# Fitting an Antibody Fv to IraM

The site on IraM, an anti-adapter protein from Escherichia coli, poses a mixed chemical problem. Hydrophobic side chains on β-strands lie beside charged residues and the exposed backbone of the N-terminus, so an antibody must cover nonpolar surface without leaving polar groups buried and unpaired.

Target sequence: MKWIVIDTIIQPSCGISFSAIWGNMKMIIWYQSTIFLPPGSIFTPVKSGIILKDKEYPITIYNIAPFNKDLWSLLKSSQGCPP

Starting Fv: VH: EVKLEESGGGLVQPGGSMKLSCAASGFDEPLPFMDWVRQSPEKGLEWVAEIIGAGETLAIHYAESVKGRFTVSRDDSKSSVYLQMNSLRAEDTGIYYCSGNNFQYWGQGTLVTVSA VL: QVVLTQSPGIMSASPGEKVTITCSASSSVHEVYWFQQKPGTSPKLWIYSTSNLASGVPARFRGSGSGTSYSLTISRMEAEDAATYYCQQLSNDKYTFGGGTKLEIK

A model of the two together, with the target as the first chain:
């Protein structure tokens, strides 16, 4: 299933990235990645990471949750590690 | 209730043109993945086109069999996706479905018949 | 372009039988989708990303496979499972459907 990145936040204090994405529903993903996922990126999630532009990249996904506008605003303004 | 509803099918002569519409209702936001898929007894299910992006179109792709003849577009203010079909051939005959969000949602289909 | 070949084209199964439908790709693909279609209705997404059941799909269904070989399995056939099943591969620029497998109840 293809997913599209709506927006991405990098939290340097945690070494974690957060992306608001659209897939089967609008979601927030928490991940550690050696690759930046800019808005408009289209990827497929797989067991070992993601498929982006027909190439597999290993990433660790720590959490996935339904998108919440208030949570997203908090993540954008925060320097901490959210739950 | 969420649904997709196709319209605009009918009978058309070879070489003719037709525009299909797909109206989306019951969704909180425009779907960023919309596809056209057709079905005929001879060829089964056949993907036709995709339009990716909501608010701003990020990508449009076509099956080789329709490239240059068909154009997909969207109008988010009307929650609609369109398929403009030109230079129609008998082989374009079939039921045309719009499908949303990576094939999770399907309309009921609209019949297109290309016959002399 | 990837060609998907489904086998068998048509089959019958009695209630309670195990059913296996196969989908073979002409070259390696990362994942397949499966669709169920009953006469007079549109296709329904049944299994996505090879093994994930779509919402409302009975737990007796299972998808599996990798590379060029994929399958849909029904652990115990029910009358309501009689339908045509299509596999689909997804790529960045093209999607291909299999020819379908018509599953009938005996």
């Amino acid at each position: 299933m293809k997913w599209i990145v709506i927006d991405t936040i990098i939290q340097p204090s945690c070494g974690i990235s957060f992306s608001a994405i659209w897939g089967n529903m609008k979601m927030i993903i928490w991940y550690q990645s050696t690759i930046f996922l800019p808005p408009g990126s289209i990827f497929t999630p797989v067991k070992s990471g993601i498929i982006l532009k027909d190439k597999e990249y290993p990433i660790t996904i720590y959490n996935i949750a339904p998108f919440n506008k208030d949570l997203w605003s908090l993540l954008k303004s925060s320097q901490g590690c959210p739950p | 209730e969420v649904k997709l509803e196709e319209s605009g099918g009918g009978l058309v002569q070879p070489g003719g043109s037709m525009k299909l519409s797909c109206a989306a209702s019951g969704f909180d936001e425009p779907l960023p993945f919309m596809d056209w898929v057709r079905q005929s007894p001879e060829k089964g299910l056949e993907w036709v086109a995709e339009i990716i992006g909501a608010g701003e179109t990020l990508a449009i792709h076509y099956a080789e069999s329709v490239k240059g003849r068909f154009t997909v577009s969207r109008d988010d203010s009307k929650s609609s996706v369109y398929l403009q079909m030109n230079s129609l051939r008998a082989e374009d005959t079939g039921i045309y479905y719009c499908s949303g969000n990576n094939f999770q949602y399907w309309g009921q289909g609209t019949l297109v018949t290309v016959s002399a | 372009q990837v060609v998907l070949t489904q086998s068998p084209g048509i089959m019958s199964a009695s209630p309670g039988e195990k059913v296996t439908i196969t989908c073979s790709a002409s070259s390696s693909v990362h994942e397949v989708y499966w669709f169920q279609q009953k006469p007079g209705t549109s296709p329904k997404l049944w299994i996505y990303s090879t093994s994930n059941l779509a919402s409302g799909v009975p737990a007796r269904f299972r998808g599996s496979g990798s590379g060029t070989s994929y399958s849909l399995t029904i652990s115990r056939m029910e009358a309501e499972d009689a339908a045509t099943y299509y596999c689909q591969q997804l790529s960045n620029d093209k999607y291909t459907f299999g020819g379908g497998t018509k599953l009938e109840i005996k």

Numbering is sequential along each chain, rather than following an antibody scheme. All structures and changes in binding described here come from computation, not experiment. Each variant is built on, and compared with, the working design, meaning the best so far.

## 1. Heavy-chain Q104N and light-chain Y95D

These mutations are predicted to diminish binding greatly. Heavy-chain Q104 rests against target M1 and N24, whereas the shorter asparagine only grazes N24. The light-chain aspartate, despite its complementary charge, does not keep the tyrosine's hydrogen bond to target K2. Both replacements may lack reach.

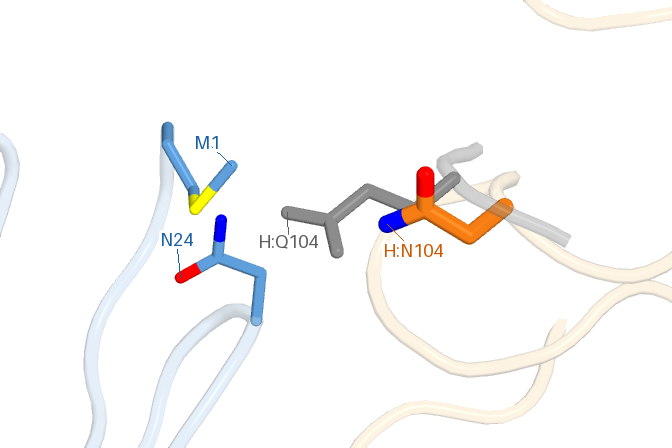
Heavy-chain Q104N, with the old side chain in gray, the new one in orange, and target M1 and N24 in blue. In every panel, a dashed line is a polar contact in that particular model; only those that persist from model to model count as bonds in the text.

## 2. Heavy-chain F33Y and light-chain H30V

This variant comes out behind in the prediction. Heavy-chain F33 lies against target K2, W3, I4 and I42. Tyrosine adds hydrogen bonds to the target backbone but trades W3 and I42 for W22. Light-chain V30 keeps the histidine's contact with target I51 but loses V46. The new bonds apparently do not repay the altered packing.

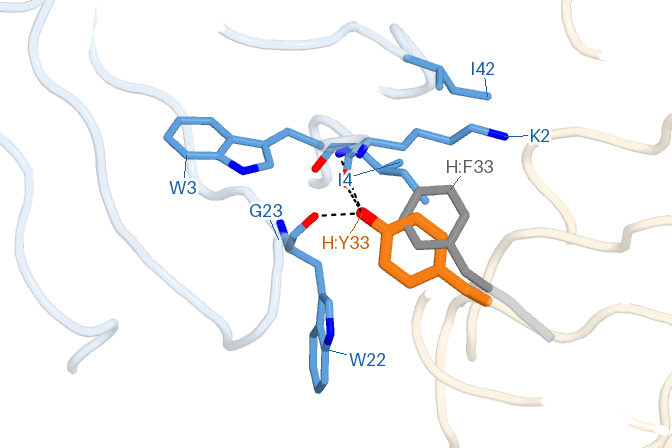
Heavy-chain F33Y with target K2, W3, I4, W22 and I42.

## 3. Heavy-chain F33D and L58Y

The pair is computed to be highly unfavorable, and no reliable complex emerges. Aspartate probably suits the phenylalanine's largely nonpolar surroundings poorly, although enlarging heavy-chain L58, which touches target I4 and G40, may also contribute.

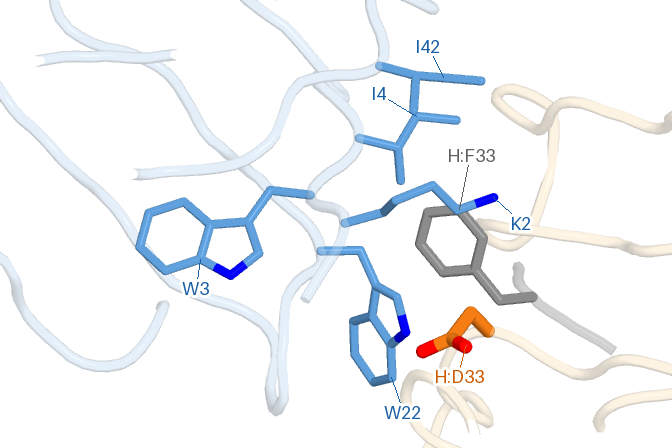
Heavy-chain F33D with target K2, W3, I4, W22 and I42.

## 4. Heavy-chain N102D and light-chain Y48W

Together these are predicted to be strongly deleterious. Heavy-chain N102 contacts target M1 and K2 and hydrogen-bonds to the K2 backbone. Aspartate hardly engages either residue, perhaps because a carboxylate cannot donate a hydrogen bond as an amide can. The light-chain tryptophan preserves the tyrosine's contact with target M1.

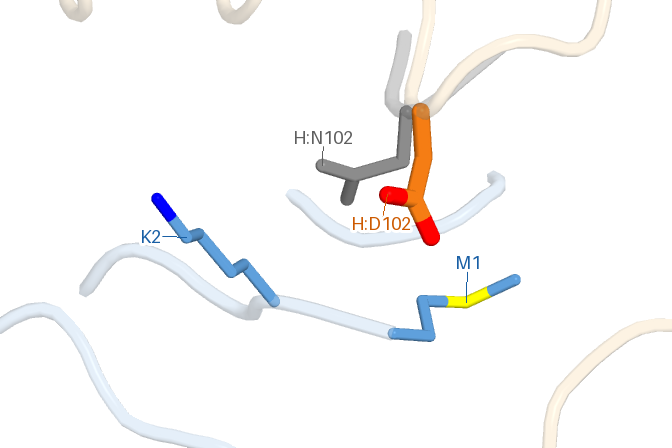
Heavy-chain N102D beside target M1 and K2.

## 5. Heavy-chain P32W and light-chain S49R

This variant falls far behind in the prediction and cannot be placed with confidence. Heavy-chain P32 fits against target I4 and W22, while light-chain S49 hydrogen-bonds to the backbone of target M1. Either bulky replacement could crowd the interface.

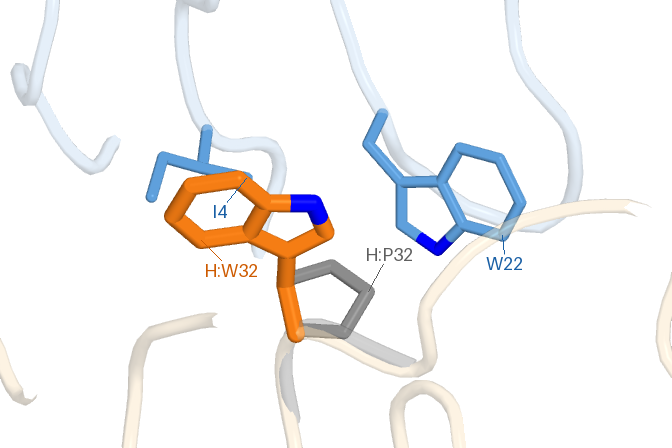
Heavy-chain P32W, overlaid on the working design's pose, with target I4 and W22.

## 6. Heavy-chain P32L and light-chain N92T

The combination is computed to be unfavorable. Leucine retains the proline's contacts with target I4 and W22. Threonine keeps the asparagine's hydrogen bond to target D54 and adds one through its backbone to target K2. Heavy-chain N101 loses its packing against target W22, but the contacts offer no clear explanation.

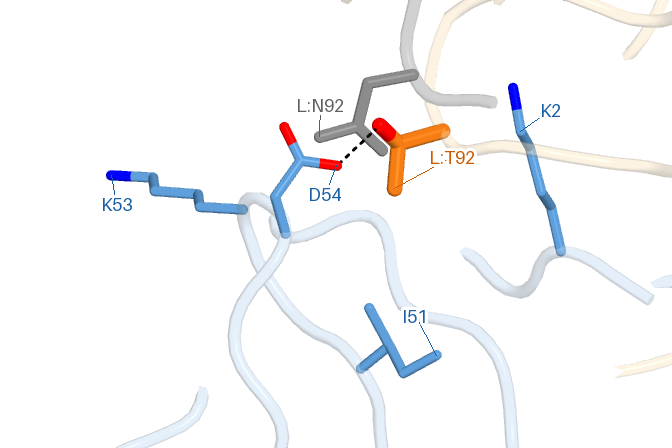
Light-chain N92T with target K2, I51, K53 and D54.

## 7. Light-chain E31Y and N92G

These changes are predicted to diminish binding sharply, leaving no dependable model of the complex. They remove side chains that hydrogen-bond to the target's M1 backbone and D54, respectively. Glycine may also loosen its loop.

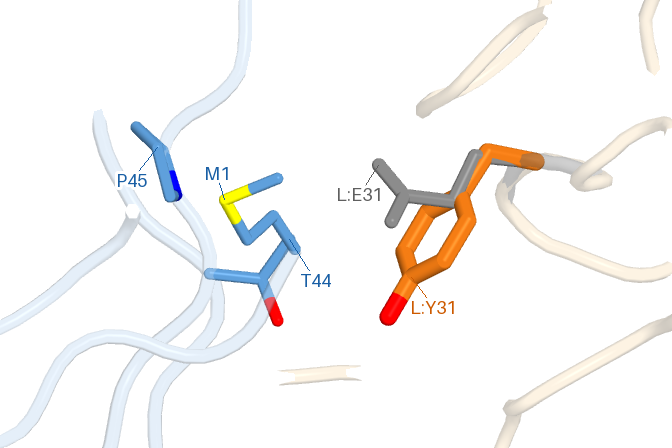
Light-chain E31Y, overlaid on the working design's pose, with target M1, T44 and P45.

## 8. Light-chain S49I and Y95Q

This pair is predicted to be deleterious. Isoleucine replaces the serine's hydrogen bond to the target M1 backbone with packing, and glutamine loses the tyrosine's bond to target K2. Poorer polar pairing at the N-terminus is a plausible cause.

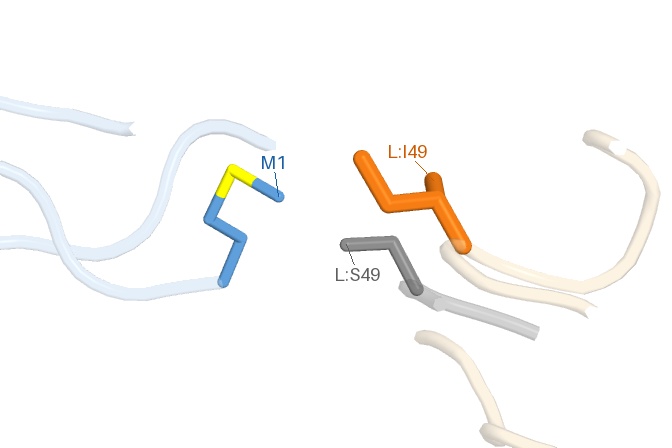
Light-chain S49I beside target M1.

## 9. Light-chain Y48F and Y95Q

The prediction puts this variant far behind. Phenylalanine, at a framework position, still covers target M1, while glutamine again scarcely reaches target K2. Light-chain Y33 also loses its bond to the M1 backbone. The recurring glutamine is suspect, but its effect is not isolated.

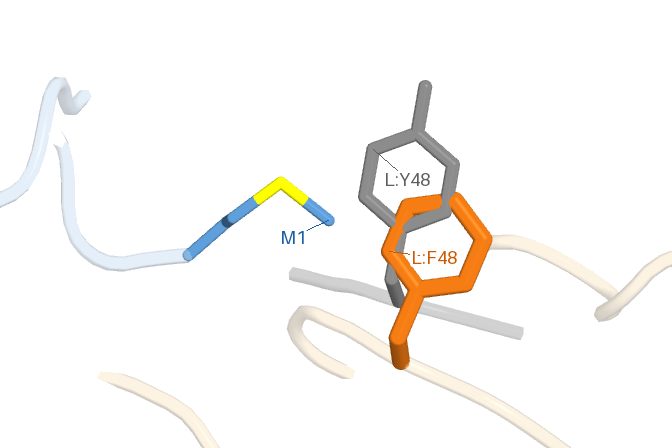
Light-chain Y48F beside target M1.

## 10. Light-chain H30Y and N92S

These mutations are computed to be unfavorable. Tyrosine covers target V46 and I51 as histidine does, and serine keeps the hydrogen bond to target D54 without the asparagine's packing. Heavy-chain N101 and N102 also lose packing against target W22 and K2, so small losses may accumulate.

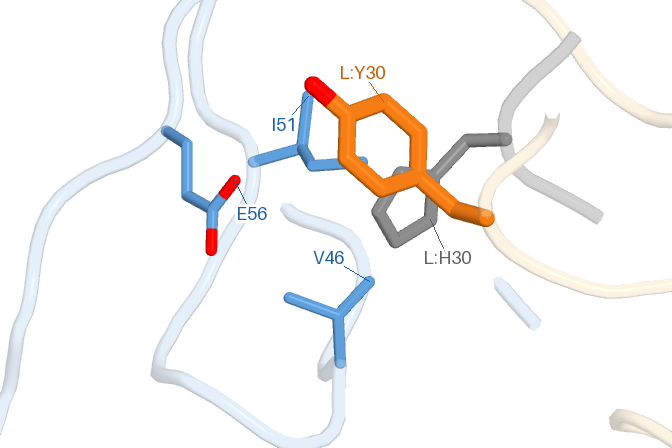
Light-chain H30Y with target V46, I51 and E56.

## 11. Heavy-chain L58R and light-chain N92S

This variant comes out ahead in the prediction, and both mutations enter the working design. Their own contacts do not explain why: arginine gives up the leucine's steady contact with target I4 and G40, and serine only brushes target D54. The benefit may arise in CDR-H3, where, despite some lost packing, heavy-chain N101 settles against target N24 and heavy-chain N102 gains a hydrogen bond to the target G23 backbone.

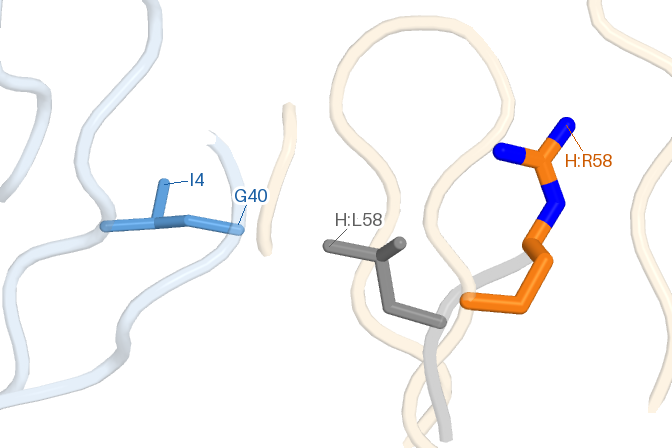
Heavy-chain L58R with target I4 and G40.

## 12. Heavy-chain L31Y and light-chain Y95N

Relative to the new working design, these are predicted to diminish binding. Heavy-chain Y31 meets target W22 more fully than leucine does, and light-chain N95 hydrogen-bonds to target K2 where the working design's tyrosine only packs. However, light-chain D93 loses a salt bridge to K2 and light-chain Y33 loses packing against target M1, which may outweigh the gains.

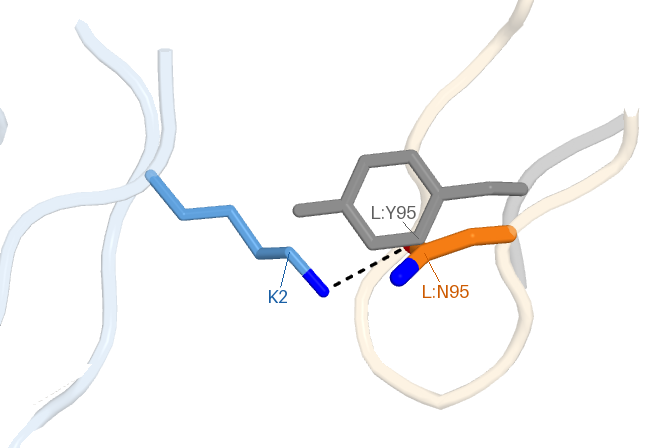
Light-chain Y95N beside target K2.

## 13. Heavy-chain L31F and F33V

The pair is predicted to be severely deleterious, with no trustworthy bound structure. Heavy-chain L31 only skims target W22, whereas heavy-chain F33 spans target K2, W3 and I4. Valine is probably too small to replace that ring.

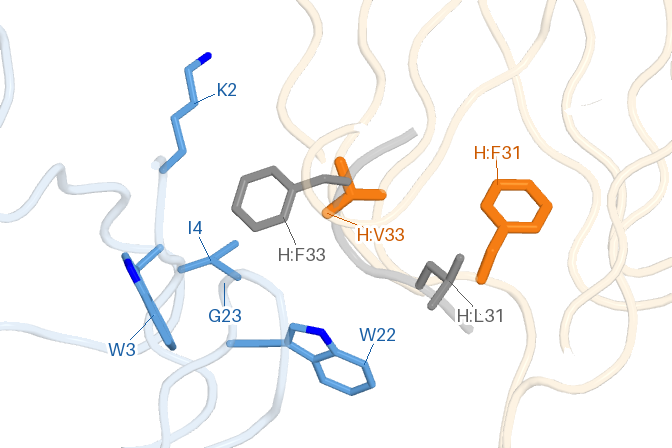
Heavy-chain F33V and L31F, overlaid on the working design's pose, with target K2, W3, I4 and W22.

## 14. Heavy-chain P32M and light-chain S49L

This combination is computed to be very unfavorable. Methionine keeps the proline's contacts with target I4 and W22, while leucine exchanges the serine's marginal contact with target M1 for one with P45. Light-chain E31 loses its hydrogen bond to the M1 backbone, suggesting a disturbed fit around the N-terminus.

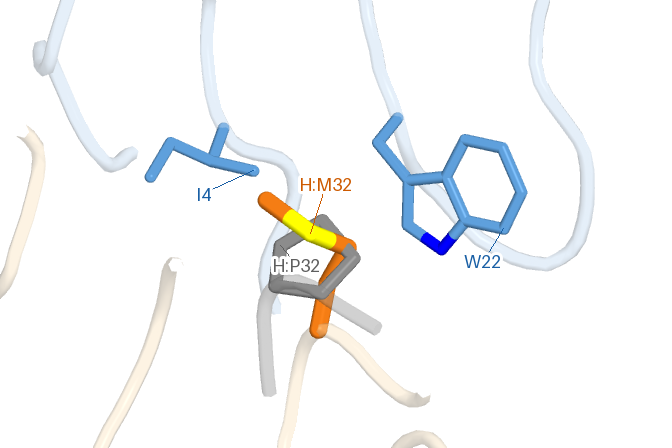
Heavy-chain P32M with target I4 and W22.

## 15. Heavy-chain A54L and light-chain Y33F

These mutations are predicted to boost binding, and both are carried forward. Alanine hardly reaches target I4 and I6, whereas leucine nestles against both, plausibly burying more hydrophobic strand surface. Light-chain Y33 no longer hydrogen-bonds to target M1 in the working design, so its hydroxyl may be dispensable, and phenylalanine preserves the packing. The two contributions cannot be separated.

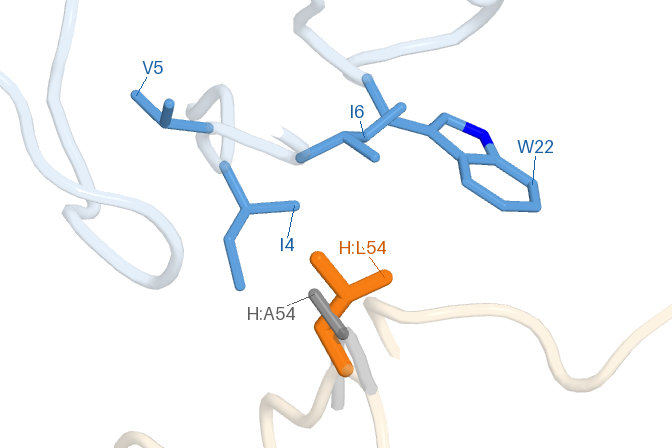
Heavy-chain A54L with target I4, V5, I6 and W22.

## 16. Heavy-chain F33G and light-chain F33Q

This variant comes out far behind in the prediction, and its placement is uncertain. The heavy chain loses the ring covering target K2, W3, I4 and G23, and the light chain loses a ring against target M1. Neither replacement is likely to supply comparable nonpolar surface.

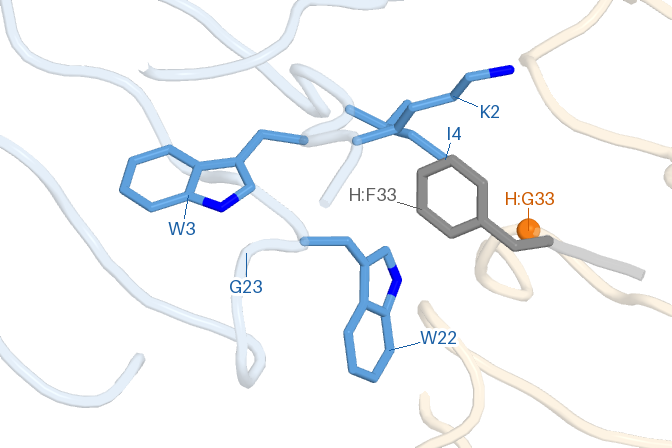
Heavy-chain F33G with target K2, W3, I4, W22 and G23.

## What IraM wants from a binder

The best design is variant 15, which carries heavy-chain A54L and L58R with light-chain Y33F and N92S. It comes out far ahead of the start in the prediction, with a confidently modelled interface.

Final Fv: VH: EVKLEESGGGLVQPGGSMKLSCAASGFDEPLPFMDWVRQSPEKGLEWVAEIIGLGETRAIHYAESVKGRFTVSRDDSKSSVYLQMNSLRAEDTGIYYCSGNNFQYWGQGTLVTVSA VL: QVVLTQSPGIMSASPGEKVTITCSASSSVHEVFWFQQKPGTSPKLWIYSTSNLASGVPARFRGSGSGTSYSLTISRMEAEDAATYYCQQLSSDKYTFGGGTKLEIK

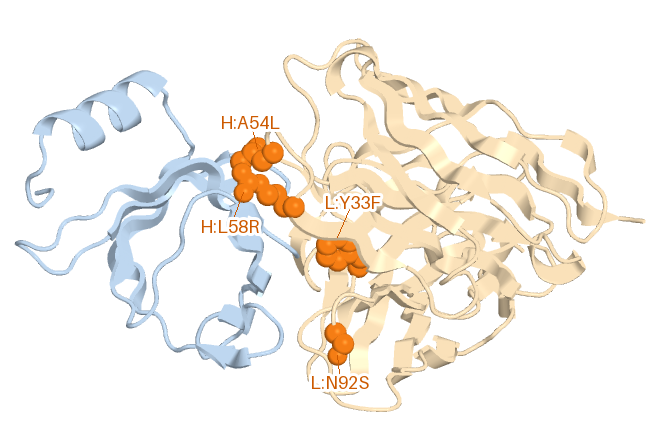
The final complex, with the target in pale blue, the binder in pale orange, and side chains that differ from the start as orange spheres.

The predictions favor nonpolar cover for the target's strands: heavy-chain P32 against I4 and W22, heavy-chain F33 against W3 and I4, and heavy-chain L54 against I4 and I6. Heavy-chain R58 also lies against target I4 and G40 in the final model, while light-chain H30 covers target V46 and I51.

Around the N-terminus, they favor rings combined with well-placed polar groups. Light-chain F33 and Y48 flank target M1, and light-chain E31 bonds to its backbone. Heavy-chain E50 and light-chain D93 pair with target K2, as heavy-chain E29 does with target K26. The amides of heavy-chain N101 and N102 engage the target backbone at K2, G23 and N24.

The predictions argue against replacing heavy-chain P32 or F33, enlarging light-chain S49, or shortening light-chain Y95. Every variant with such a change falls behind, although each carries a second mutation that may share the responsibility.